# Fitting an antibody to a polar face of Edc3

How does an antibody grip a surface that is already comfortable in water? This site on yeast Edc3 (UniProt P39998) is rich in serine, asparagine and glutamate, with nonpolar side chains scattered among them. Every polar group that a binder buries gives up water and needs a replacement partner.

All structures and binding outcomes here are computed predictions, not measurements.

Target sequence: VQLLEMESITSEFFSINSAGLLENFAVNASFFLKQKLGGRARLRLQNSNPEPLVVILASDSNRSGAKALALGRHLCQTGHIRVITLFTCSQNELQDSMVKKQTDIYKKCGGKIVNSVSSLESAMETLNSPVEIVIDAMQGYDCTLSDLAGTSEVIESRIKSMISWCNKQRGSTKVWSLDIPNGFDAGSGMPDIFFSDRIEATGIICSGWPLIAINNLIANLPSLEDAVLIDIGIPQGAYS

Starting antibody Fv: VH: EVQLVESGAEVKKPGSSVKVSCKASGGTFSAYAISWVRQAPGQGLEWMGGILPSFGSALYAQKFQGRVTITADESTSTAYMELSSLRSEDTAVYYCARESNYGVYGWFDPWGQGTTVTVSS VL: QSALTQPASVSGSLGQSVTISCTGSSSDVGGHNYVSWYQQHPGKAPNLMIVDTGKRSGVSNRFSGSKSGNTASLTISGLQAEDEADYYCSSYTSYSTYVFGGGTKLTVL

Folding the sequences together gives this model.
Amino acid sequence: VQLLEMESITSEFFSINSAGLLENFAVNASFFLKQKLGGRARLRLQNSNPEPLVVILASDSNRSGAKALALGRHLCQTGHIRVITLFTCSQNELQDSMVKKQTDIYKKCGGKIVNSVSSLESAMETLNSPVEIVIDAMQGYDCTLSDLAGTSEVIESRIKSMISWCNKQRGSTKVWSLDIPNGFDAGSGMPDIFFSDRIEATGIICSGWPLIAINNLIANLPSLEDAVLIDIGIPQGAYS
Amino acid sequence: EVQLVESGAEVKKPGSSVKVSCKASGGTFSAYAISWVRQAPGQGLEWMGGILPSFGSALYAQKFQGRVTITADESTSTAYMELSSLRSEDTAVYYCARESNYGVYGWFDPWGQGTTVTVSS
Amino acid sequence: QSALTQPASVSGSLGQSVTISCTGSSSDVGGHNYVSWYQQHPGKAPNLMIVDTGKRSGVSNRFSGSKSGNTASLTISGLQAEDEADYYCSSYTSYSTYVFGGGTKLTVL
């Protein structure tokens, strides 16, 4: 996909490493989402209202997972935001080195991880915090949801339960997908014909490159209300 | 492999309390829910409640609300269940069980070996 | 209504098939896509056999699960003597809790 190519060119040609791009995304996306959660007027020490809960749905098999955990870390460090992450695989089975690094930091900064939808729901019950944002980082640009599901029956079941849980969230809950909503083809923006479940995203957070498939996403994702481009510092020369 | 080992059998008087421990080994403890399930002699399985250790808060079945306390100690990978105001009908085998990696929900796998609690005068 | 109903006992001959049912309300069975099934031999802890319609790794292909409406079913084909045990279904409720069926004693004749 073009974004993966642009990140590679940026790293190799302009000497800006991928960890720097990831951190730029996390800082700028966290600022954007804090405003959606009410900003300083809400996120303050003496607010008697329930603290918002942000739920991250992430995969180990793509760059979106690492970005999501870095984003979650920044949200936790703000204060007065609760963050819980649920991975498509067991926490013991994380393989990607950057996802592992960001997960370690995320936990040290107060981020929480659960290993099932039932544990997520139990945590929601005990915390009594409204889920206001779900961050979808299950797919991204570098694999399809059908590829992830095909690795095992267990992972397929987890993905389906996570999508089902997310799509059952109602009211003021907003679902922000990183780069591409899961269940859609990154190049065309059309639904993935090899996997029937897909997230009902209400917004898309694009990392450093405009989403070229937006018209097809609008046509095939009626829940979509918003899209934002987050600057991650890719030099203008890489866009040529 | 994850293994759960429970504390030994207990004989208690009515009105007292019992605290059963459940030590996990061979895997990650903090992010997996631990549930307690009991089984009276000749009876079926009964879910009592559970805890997610990293959050420290527990949920309980309505029947046990107010009499059961479930806690966890991440540093020792140990969960505890304390049942108070014991009565003879509390005589049962008490199992701990961990949230599994299988399926849509955190079903129970593995289980501890069970702790027999006998309440008699 | 809030409980899962299983037959108290079922029996079958060696080599035959048997089906154990688990019926609940839409909030216990129908409101969830799946249930789980546990096997318990006398004096032993329960053992997870079926997760939804799939199997726990290492469980024989003779065991299968299915669901239709508010009823889940466990089918054991090719009955063997060691299949004689108690079988429990379990459901995750809409209130973030779990319930078990009353259990079914399987006798292999």
């Amino acid at each position: 996909v073009q974004l993966l190519e642009m990140e590679s060119i940026t790293s190799e040609f302009f000497s800006i490493n991928s960890a720097g791009l990831l951190e730029n995304f996390a800082v700028n996306a966290s600022f954007f989402l804090k405003q959606k959660l009410g900003g300083r007027a809400r996120l303050r020490l003496q607010n008697s209202n329930p603290e918002p809960l942000v739920v991250i749905l992430a995969s180990d098999s793509n760059r979106s997972g690492a970005k999501a955990l870095a984003l979650g870390r920044h949200l936790c460090q703000t204060g007065h935001i609760r963050v819980i992450t649920l991975f498509t695989c067991s926490q013991n089975e994380l393989q990607d080195s950057m996802v592992k690094k960001q997960t370690d930091i995320y936990k040290k900064c107060g981020g929480k991880i659960v290993n099932s939808v039932s544990s997520l729901e139990s945590a929601m019950e005990t915390l009594n915090s409204p889920v206001e944002i779900v961050i979808d980082a299950m797919q991204g640009y570098d694999c399809t949801l059908s590829d992830l599901a095909g690795t095992s029956e267990v992972i397929e079941s987890r993905i389906k339960s996570m999508i089902s849980w997310c799509n059952k969230q109602r009211g003021s809950t907003k679902v922000w997908s990183l780069d591409i909503p899961n269940g859609f083809d990154a190049g065309s923006g059309m639904p993935d014909i090899f996997f029937s479940d897909r997230i009902e995203a209400t917004g898309i957070i694009c990392s450093g490159w405009p989403l070229i498939a937006i018209n097809n996403l609008i046509a095939n994702l009626p829940s979509l209300e918003d899209a934002v481009l987050i600057d991650i510092g890719i030099p203008q020369g890489a866009y040529s | 492999e994850v293994q759960l080992v429970e504390s030994g059998a207990e004989v208690k008087k009515p009105g007292s309390s019992v605290k059963v421990s459940c030590k996990a080994s061979g895997g990650t403890f903090s992010a997996y829910a631990i549930s307690w399930v009991r089984q009276a002699p000749g009876q079926g399985l009964e879910w009592m409640g559970g805890i997610l250790p990293s959050f420290g808060s527990a949920l309980y079945a309505q029947k046990f609300q107010g009499r059961v306390t479930i806690t966890a100690d991440e540093s020792t990978s140990t969960a505890y269940m304390e049942l108070s105001s014991l009565r003879s009908e509390d005589t049962a085998v008490y199992y701990c069980a961990r949230e599994s990696n299988y399926g849509v929900y955190g079903w129970f796998d593995p289980w501890g070996q069970g702790t027999t609690v006998t309440v008699s005068s | 209504q809030s409980a899962l109903t299983q037959p108290a006992s079922v029996s079958g001959s060696l080599g035959q098939s048997v089906t154990i049912s688990c019926t609940g309300s839409s909030s216990d069975v129908g409101g969830h896509n799946y249930v789980s099934w546990y096997q318990q031999h006398p004096g032993k802890a329960p053992n997870l056999m079926i997760v939804d319609t799939g199997k726990r790794s290492g469980v024989s292909n003779r065991f299968s699960g299915s669901k239709s409406g508010n009823t889940a079913s466990l089918t054991i084909s090719g009955l063997q003597a060691e299949d004689e045990a108690d079988y429990y279904c379990s459901s995750y409720t809409s209130y973030s809790t779990y319930v078990f069926g009353g259990g079914t004693k399987l006798t292999v004749l």

Numbering is sequential along each chain. Antibody residues carry VH or VL, and unprefixed residues belong to the target. Each candidate is built on and compared with the reference, the best design so far, initially the starting Fv.

1. VH Y105L replaces a CDR-H3 tyrosine that rests against V117 and S118. Is the binder stronger, weaker or unchanged? Far weaker, by prediction. No reliable bound arrangement emerges, so there are no new contacts to read. Leucine may be a poor substitute for the broad, flat ring against this helix.

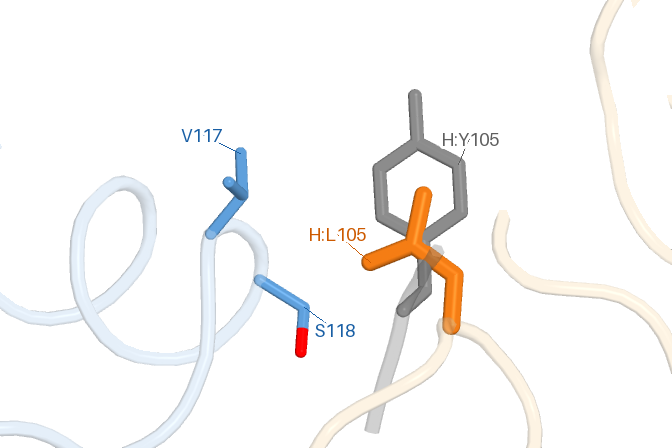
VH Y105L beside V117 and S118, with the old side chain gray, the new one orange and target residues blue. The close-ups each come from a single predicted structure, whose polar contacts are dashed; only those that persist from model to model count as bonds in the text.

2. VH L52G removes a CDR-H2 side chain that only grazes V114 and S119. Does it improve binding? No, predicted binding is much worse, and the antibody's placement becomes uncertain. Even a marginal contact may occupy useful space, and glycine could also loosen the loop.

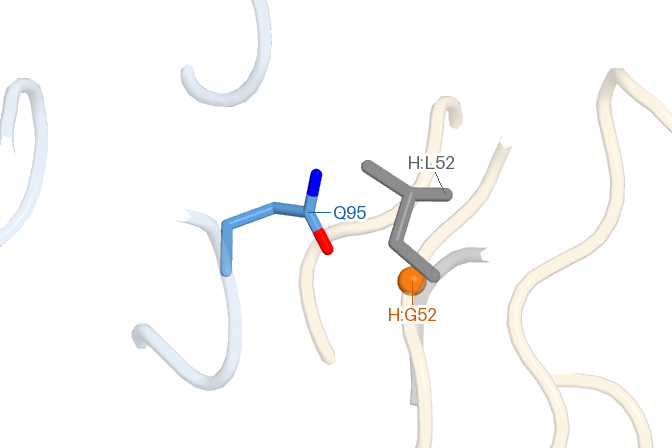
VH L52G near Q95, with the previous binder overlaid on the new pose.

3. VH L52H puts a polar ring in place of that same leucine, at the edge of V114 and S119. Is it an upgrade? No, it is a large predicted downgrade, again without a trustworthy pose. Taken with glycine, this suggests that bulk alone is insufficient and that shape or polarity matters too.

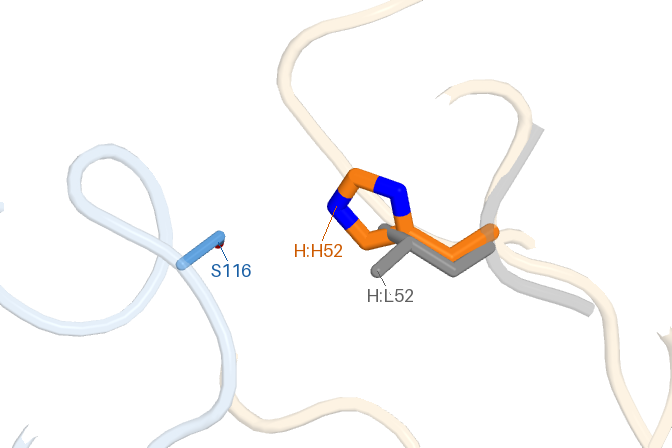
VH L52H near S116, with the previous binder overlaid on the new pose.

4. VH F55M changes the CDR-H2 phenylalanine nestled among I84, K112, V114 and A123. Does it help or harm? It harms predicted binding badly, leaving no dependable complex. Methionine is also nonpolar, but its flexible chain probably covers this largely greasy patch less well than a rigid ring.

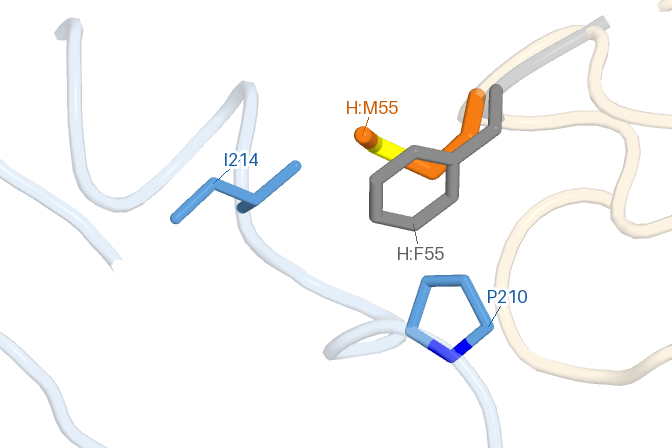
VH F55M near P210 and I214, with the previous binder overlaid on the new pose.

5. VH Y32E swaps out a CDR-H1 tyrosine that hydrogen-bonds to S90 and lies against N115. Is it harmful or helpful to the complex? Very harmful, in the model, and the binding geometry is unresolved. Glutamate can accept hydrogen bonds, but losing the ring and bringing in a charge may both be costly.

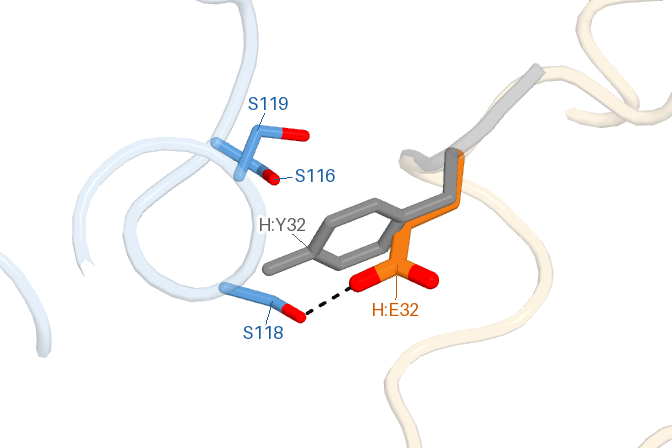
VH Y32E near S116, S118 and S119, with the previous binder overlaid on the new pose.

6. VH L52I exchanges the leucine that skims V114 and S119 for its isomer. Is the result stronger, weaker or the same? Predicted binding is stronger, and this candidate becomes the reference. Isoleucine sits against S119, while VH A31 gains packing with I113 and VH Y32 a hydrogen bond to N115. Branching nearer the backbone seems to fit this space better and may help settle the neighboring loop.

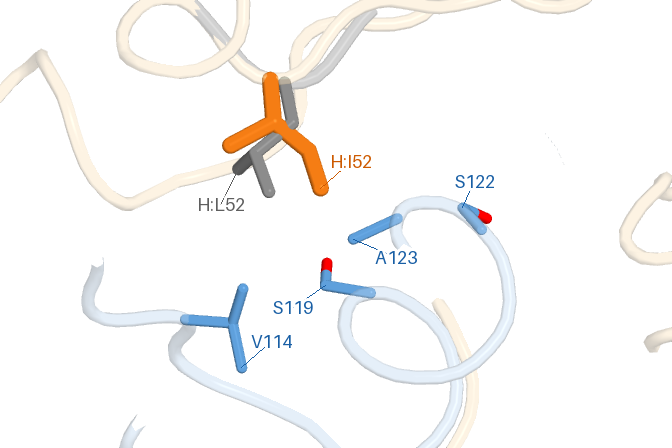
VH L52I with V114, S119, S122 and A123.

7. VL Y98K replaces the CDR-L3 tyrosine that hydrogen-bonds to S118. Does binding improve? No, it is predicted to fall sharply, and the antibody cannot be placed with confidence. Lysine can donate a hydrogen bond, but a charge on a flexible chain probably imitates a firmly held hydroxyl poorly.

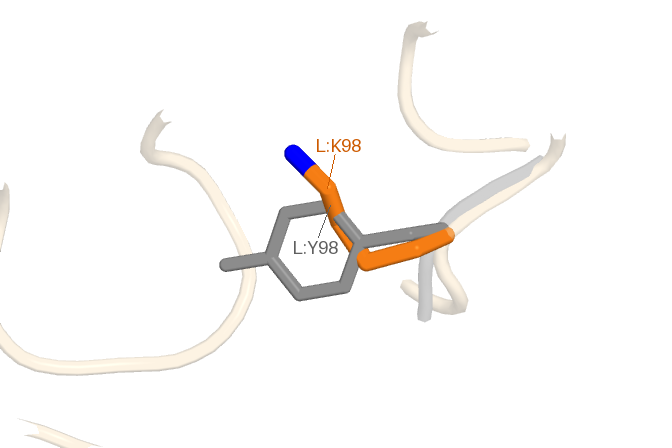
VL Y98K, with the previous binder overlaid on the new pose and no target residue near enough to draw.

8. VL Y98W puts a different aromatic residue in place of the tyrosine bonded to S118. Is this an upgrade? No, the model gives a steep downgrade and no convincing pose. Aromatic character alone appears insufficient, perhaps because tryptophan is bulkier and lacks the hydroxyl.

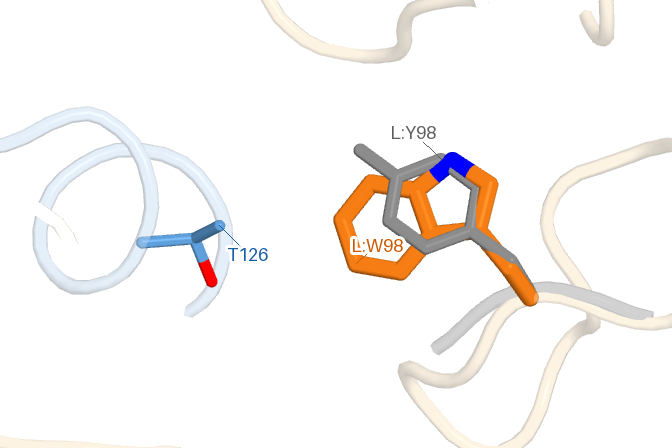
VL Y98W near T126, with the previous binder overlaid on the new pose.

9. VH Y32Q/VL V51T changes the tyrosine that now both packs against and bonds to N115, plus a framework valine with no steady target contact. Does the pair help or harm? It harms predicted binding, so neither substitution is kept. VH Q32 only brushes N115, and VL T51 makes no lasting contact.

Elsewhere, VH E99 gains a hydrogen bond to S118, the VH N101 backbone bonds to R158, and VL S96 meets E121. However, packing is lost between VH A31 and I113, VH L59 and T126, and VH Y105 and V117. The missing ring is a plausible cause, as with VH Y32E, but the two substitutions cannot be separated.

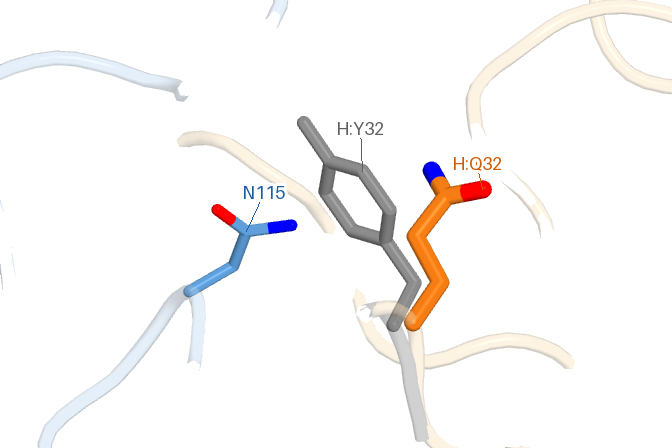
VH Y32Q beside N115.

10. VL Y92Q alters a CDR-L3 tyrosine that leans on S118 and hydrogen-bonds to E121. Is that harmful or helpful? It is predicted to be severely harmful, with no well-defined complex. Glutamine retains hydrogen-bonding groups but probably lacks the reach and flat surface to do both jobs.

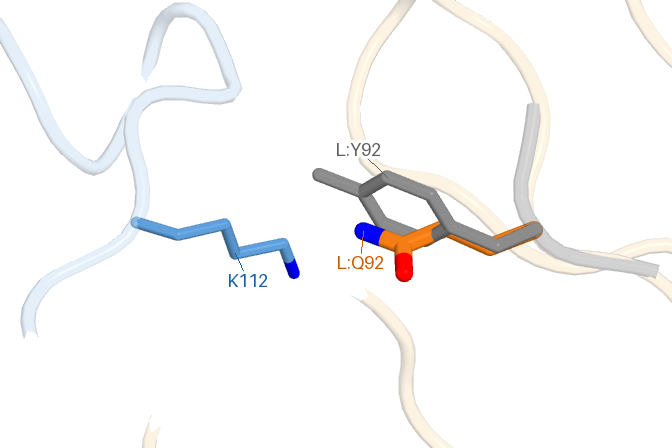
VL Y92Q near K112, with the previous binder overlaid on the new pose.

11. VH N101D/VL V51F changes a CDR-H3 asparagine whose backbone bonds to N115, along with the framework valine that has no stable target partner. Does the binder come out stronger, weaker or unchanged? Stronger, by prediction, and both substitutions join VH L52I in the reference.

VH D101 lies against S90 and hydrogen-bonds to N92, while VL F51 reaches V154, although VH Y105 loses its packing with V117. Aspartate is a good acceptor for an amide, and phenylalanine may span a gap that valine cannot. Either or both could account for the gain.

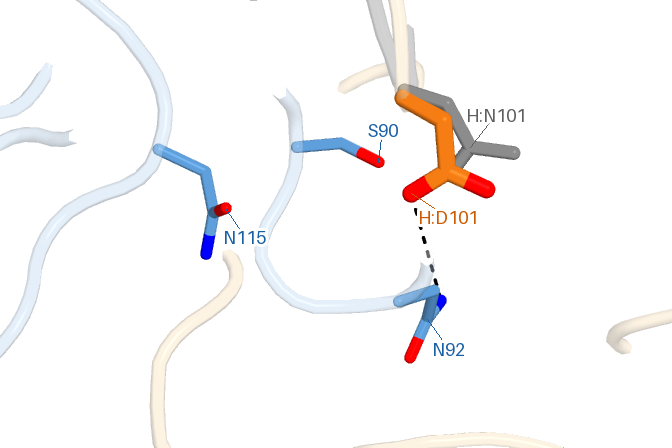
VH N101D with S90, N92 and N115.

12. VH A31S/VL T53V replaces the CDR-H1 alanine resting on I113 and a CDR-L2 threonine that scarcely reaches S157. Does this improve binding? Yes, in the prediction, and the pair is carried into the reference.

VH S31 keeps the I113 contact and adds a hydrogen bond to Q91, while VL V53 packs against E153. VH Y32 also meets Q91, and VH D101 trades its S90 packing for a backbone bond to N115. The small added hydroxyl and valine's fit, perhaps along the carbons of E153, are both plausible contributors, though neither is tested alone.

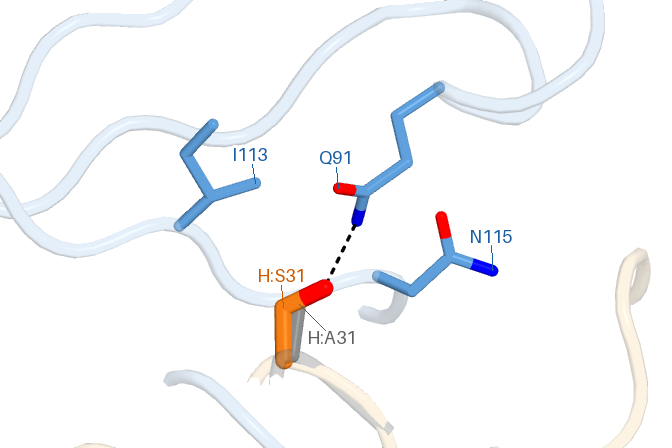
VH A31S with Q91, I113 and N115.

13. VH V104Q/Y105D changes adjacent CDR-H3 residues. The valine touches S157 and S161 and bonds backbone to backbone with V117, while the tyrosine covers S118. Is the pair an upgrade? No, it is a major predicted downgrade, and the reference stands.

VH Q104 lies along R158 and bonds to S161, while VH D105 touches S118 and bonds to its backbone. VL Y34 gains a bond to S161, and VL V53 meets S157. Gone are the backbone bonds from VH V104 to V117, VH D101 to N115 and VH G103 to R158, as well as VH Y32's packing with Q91. The new polar contacts probably cannot repay those losses and the cost of shedding water.

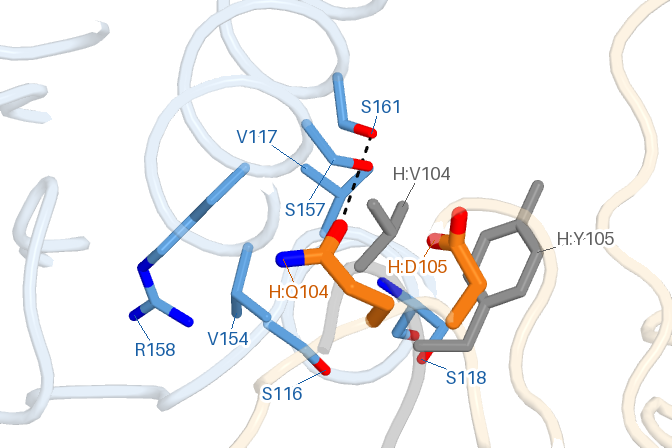
VH V104Q/Y105D with S116, V117, S118, V154, S157, R158 and S161.

14. VH E99Y replaces the CDR-H3 glutamate that hydrogen-bonds to S119 and to both the side chain and backbone of S116. Does it help or harm? It greatly harms predicted binding and leaves no credible pose. A bulky ring with one hydroxyl is unlikely to satisfy the cluster of donors that a carboxylate can.

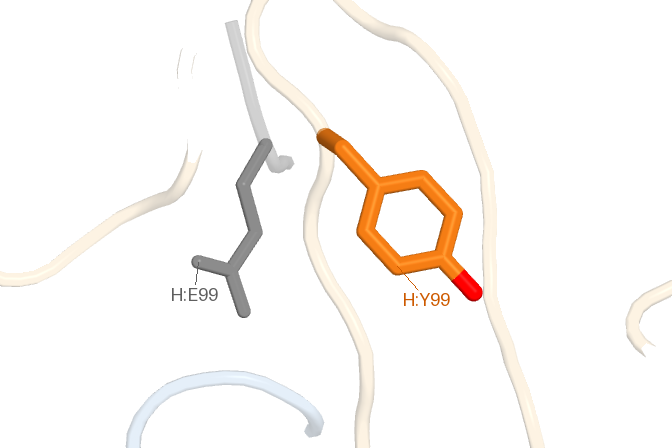
VH E99Y, with the previous binder overlaid on the new pose and no target residue near enough to draw.

The best design overall is candidate 12, which carries VH A31S/L52I/N101D and VL V51F/T53V. It is predicted to bind far better than the start, with a confidently modelled interface.

Final sequence: VH: EVQLVESGAEVKKPGSSVKVSCKASGGTFSSYAISWVRQAPGQGLEWMGGIIPSFGSALYAQKFQGRVTITADESTSTAYMELSSLRSEDTAVYYCARESDYGVYGWFDPWGQGTTVTVSS VL: QSALTQPASVSGSLGQSVTISCTGSSSDVGGHNYVSWYQQHPGKAPNLMIFDVGKRSGVSNRFSGSKSGNTASLTISGLQAEDEADYYCSSYTSYSTYVFGGGTKLTVL

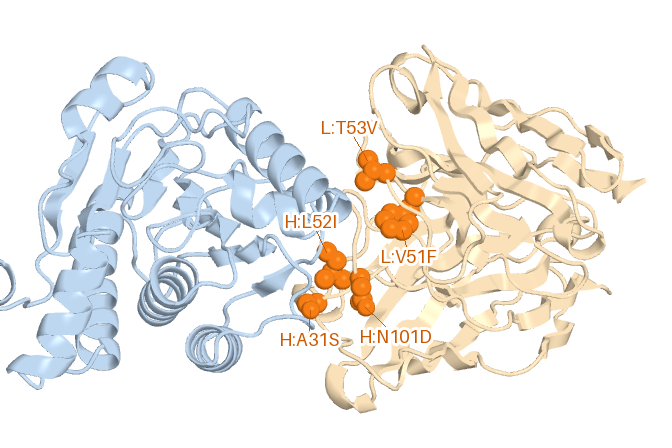
The whole final complex, with the target pale blue, the binder pale orange and side chains that differ from the start as orange spheres.

So what does this target want? At its polar center, from N115 to E121, the predictions favor a carboxylate at VH 99 and tyrosines at VH 32, VH 105, VL 92 and VL 98. They also favor a CDR-H3 backbone placed to bond with N115, V117 and R158. Alongside, the preferred nonpolar residues are phenylalanine at VH 55, on the patch around I84 and V114, and isoleucine at VH 52, against S119.

Around the edges, the predictions favor aspartate at VH 101 with phenylalanine at VL 51, and serine at VH 31 with valine at VL 53, each supported only as a pair. They argue against replacing the contacting aromatic rings or VH E99, putting glycine or histidine at VH 52, and trading CDR-H3 packing and backbone bonds for extra polar side chains.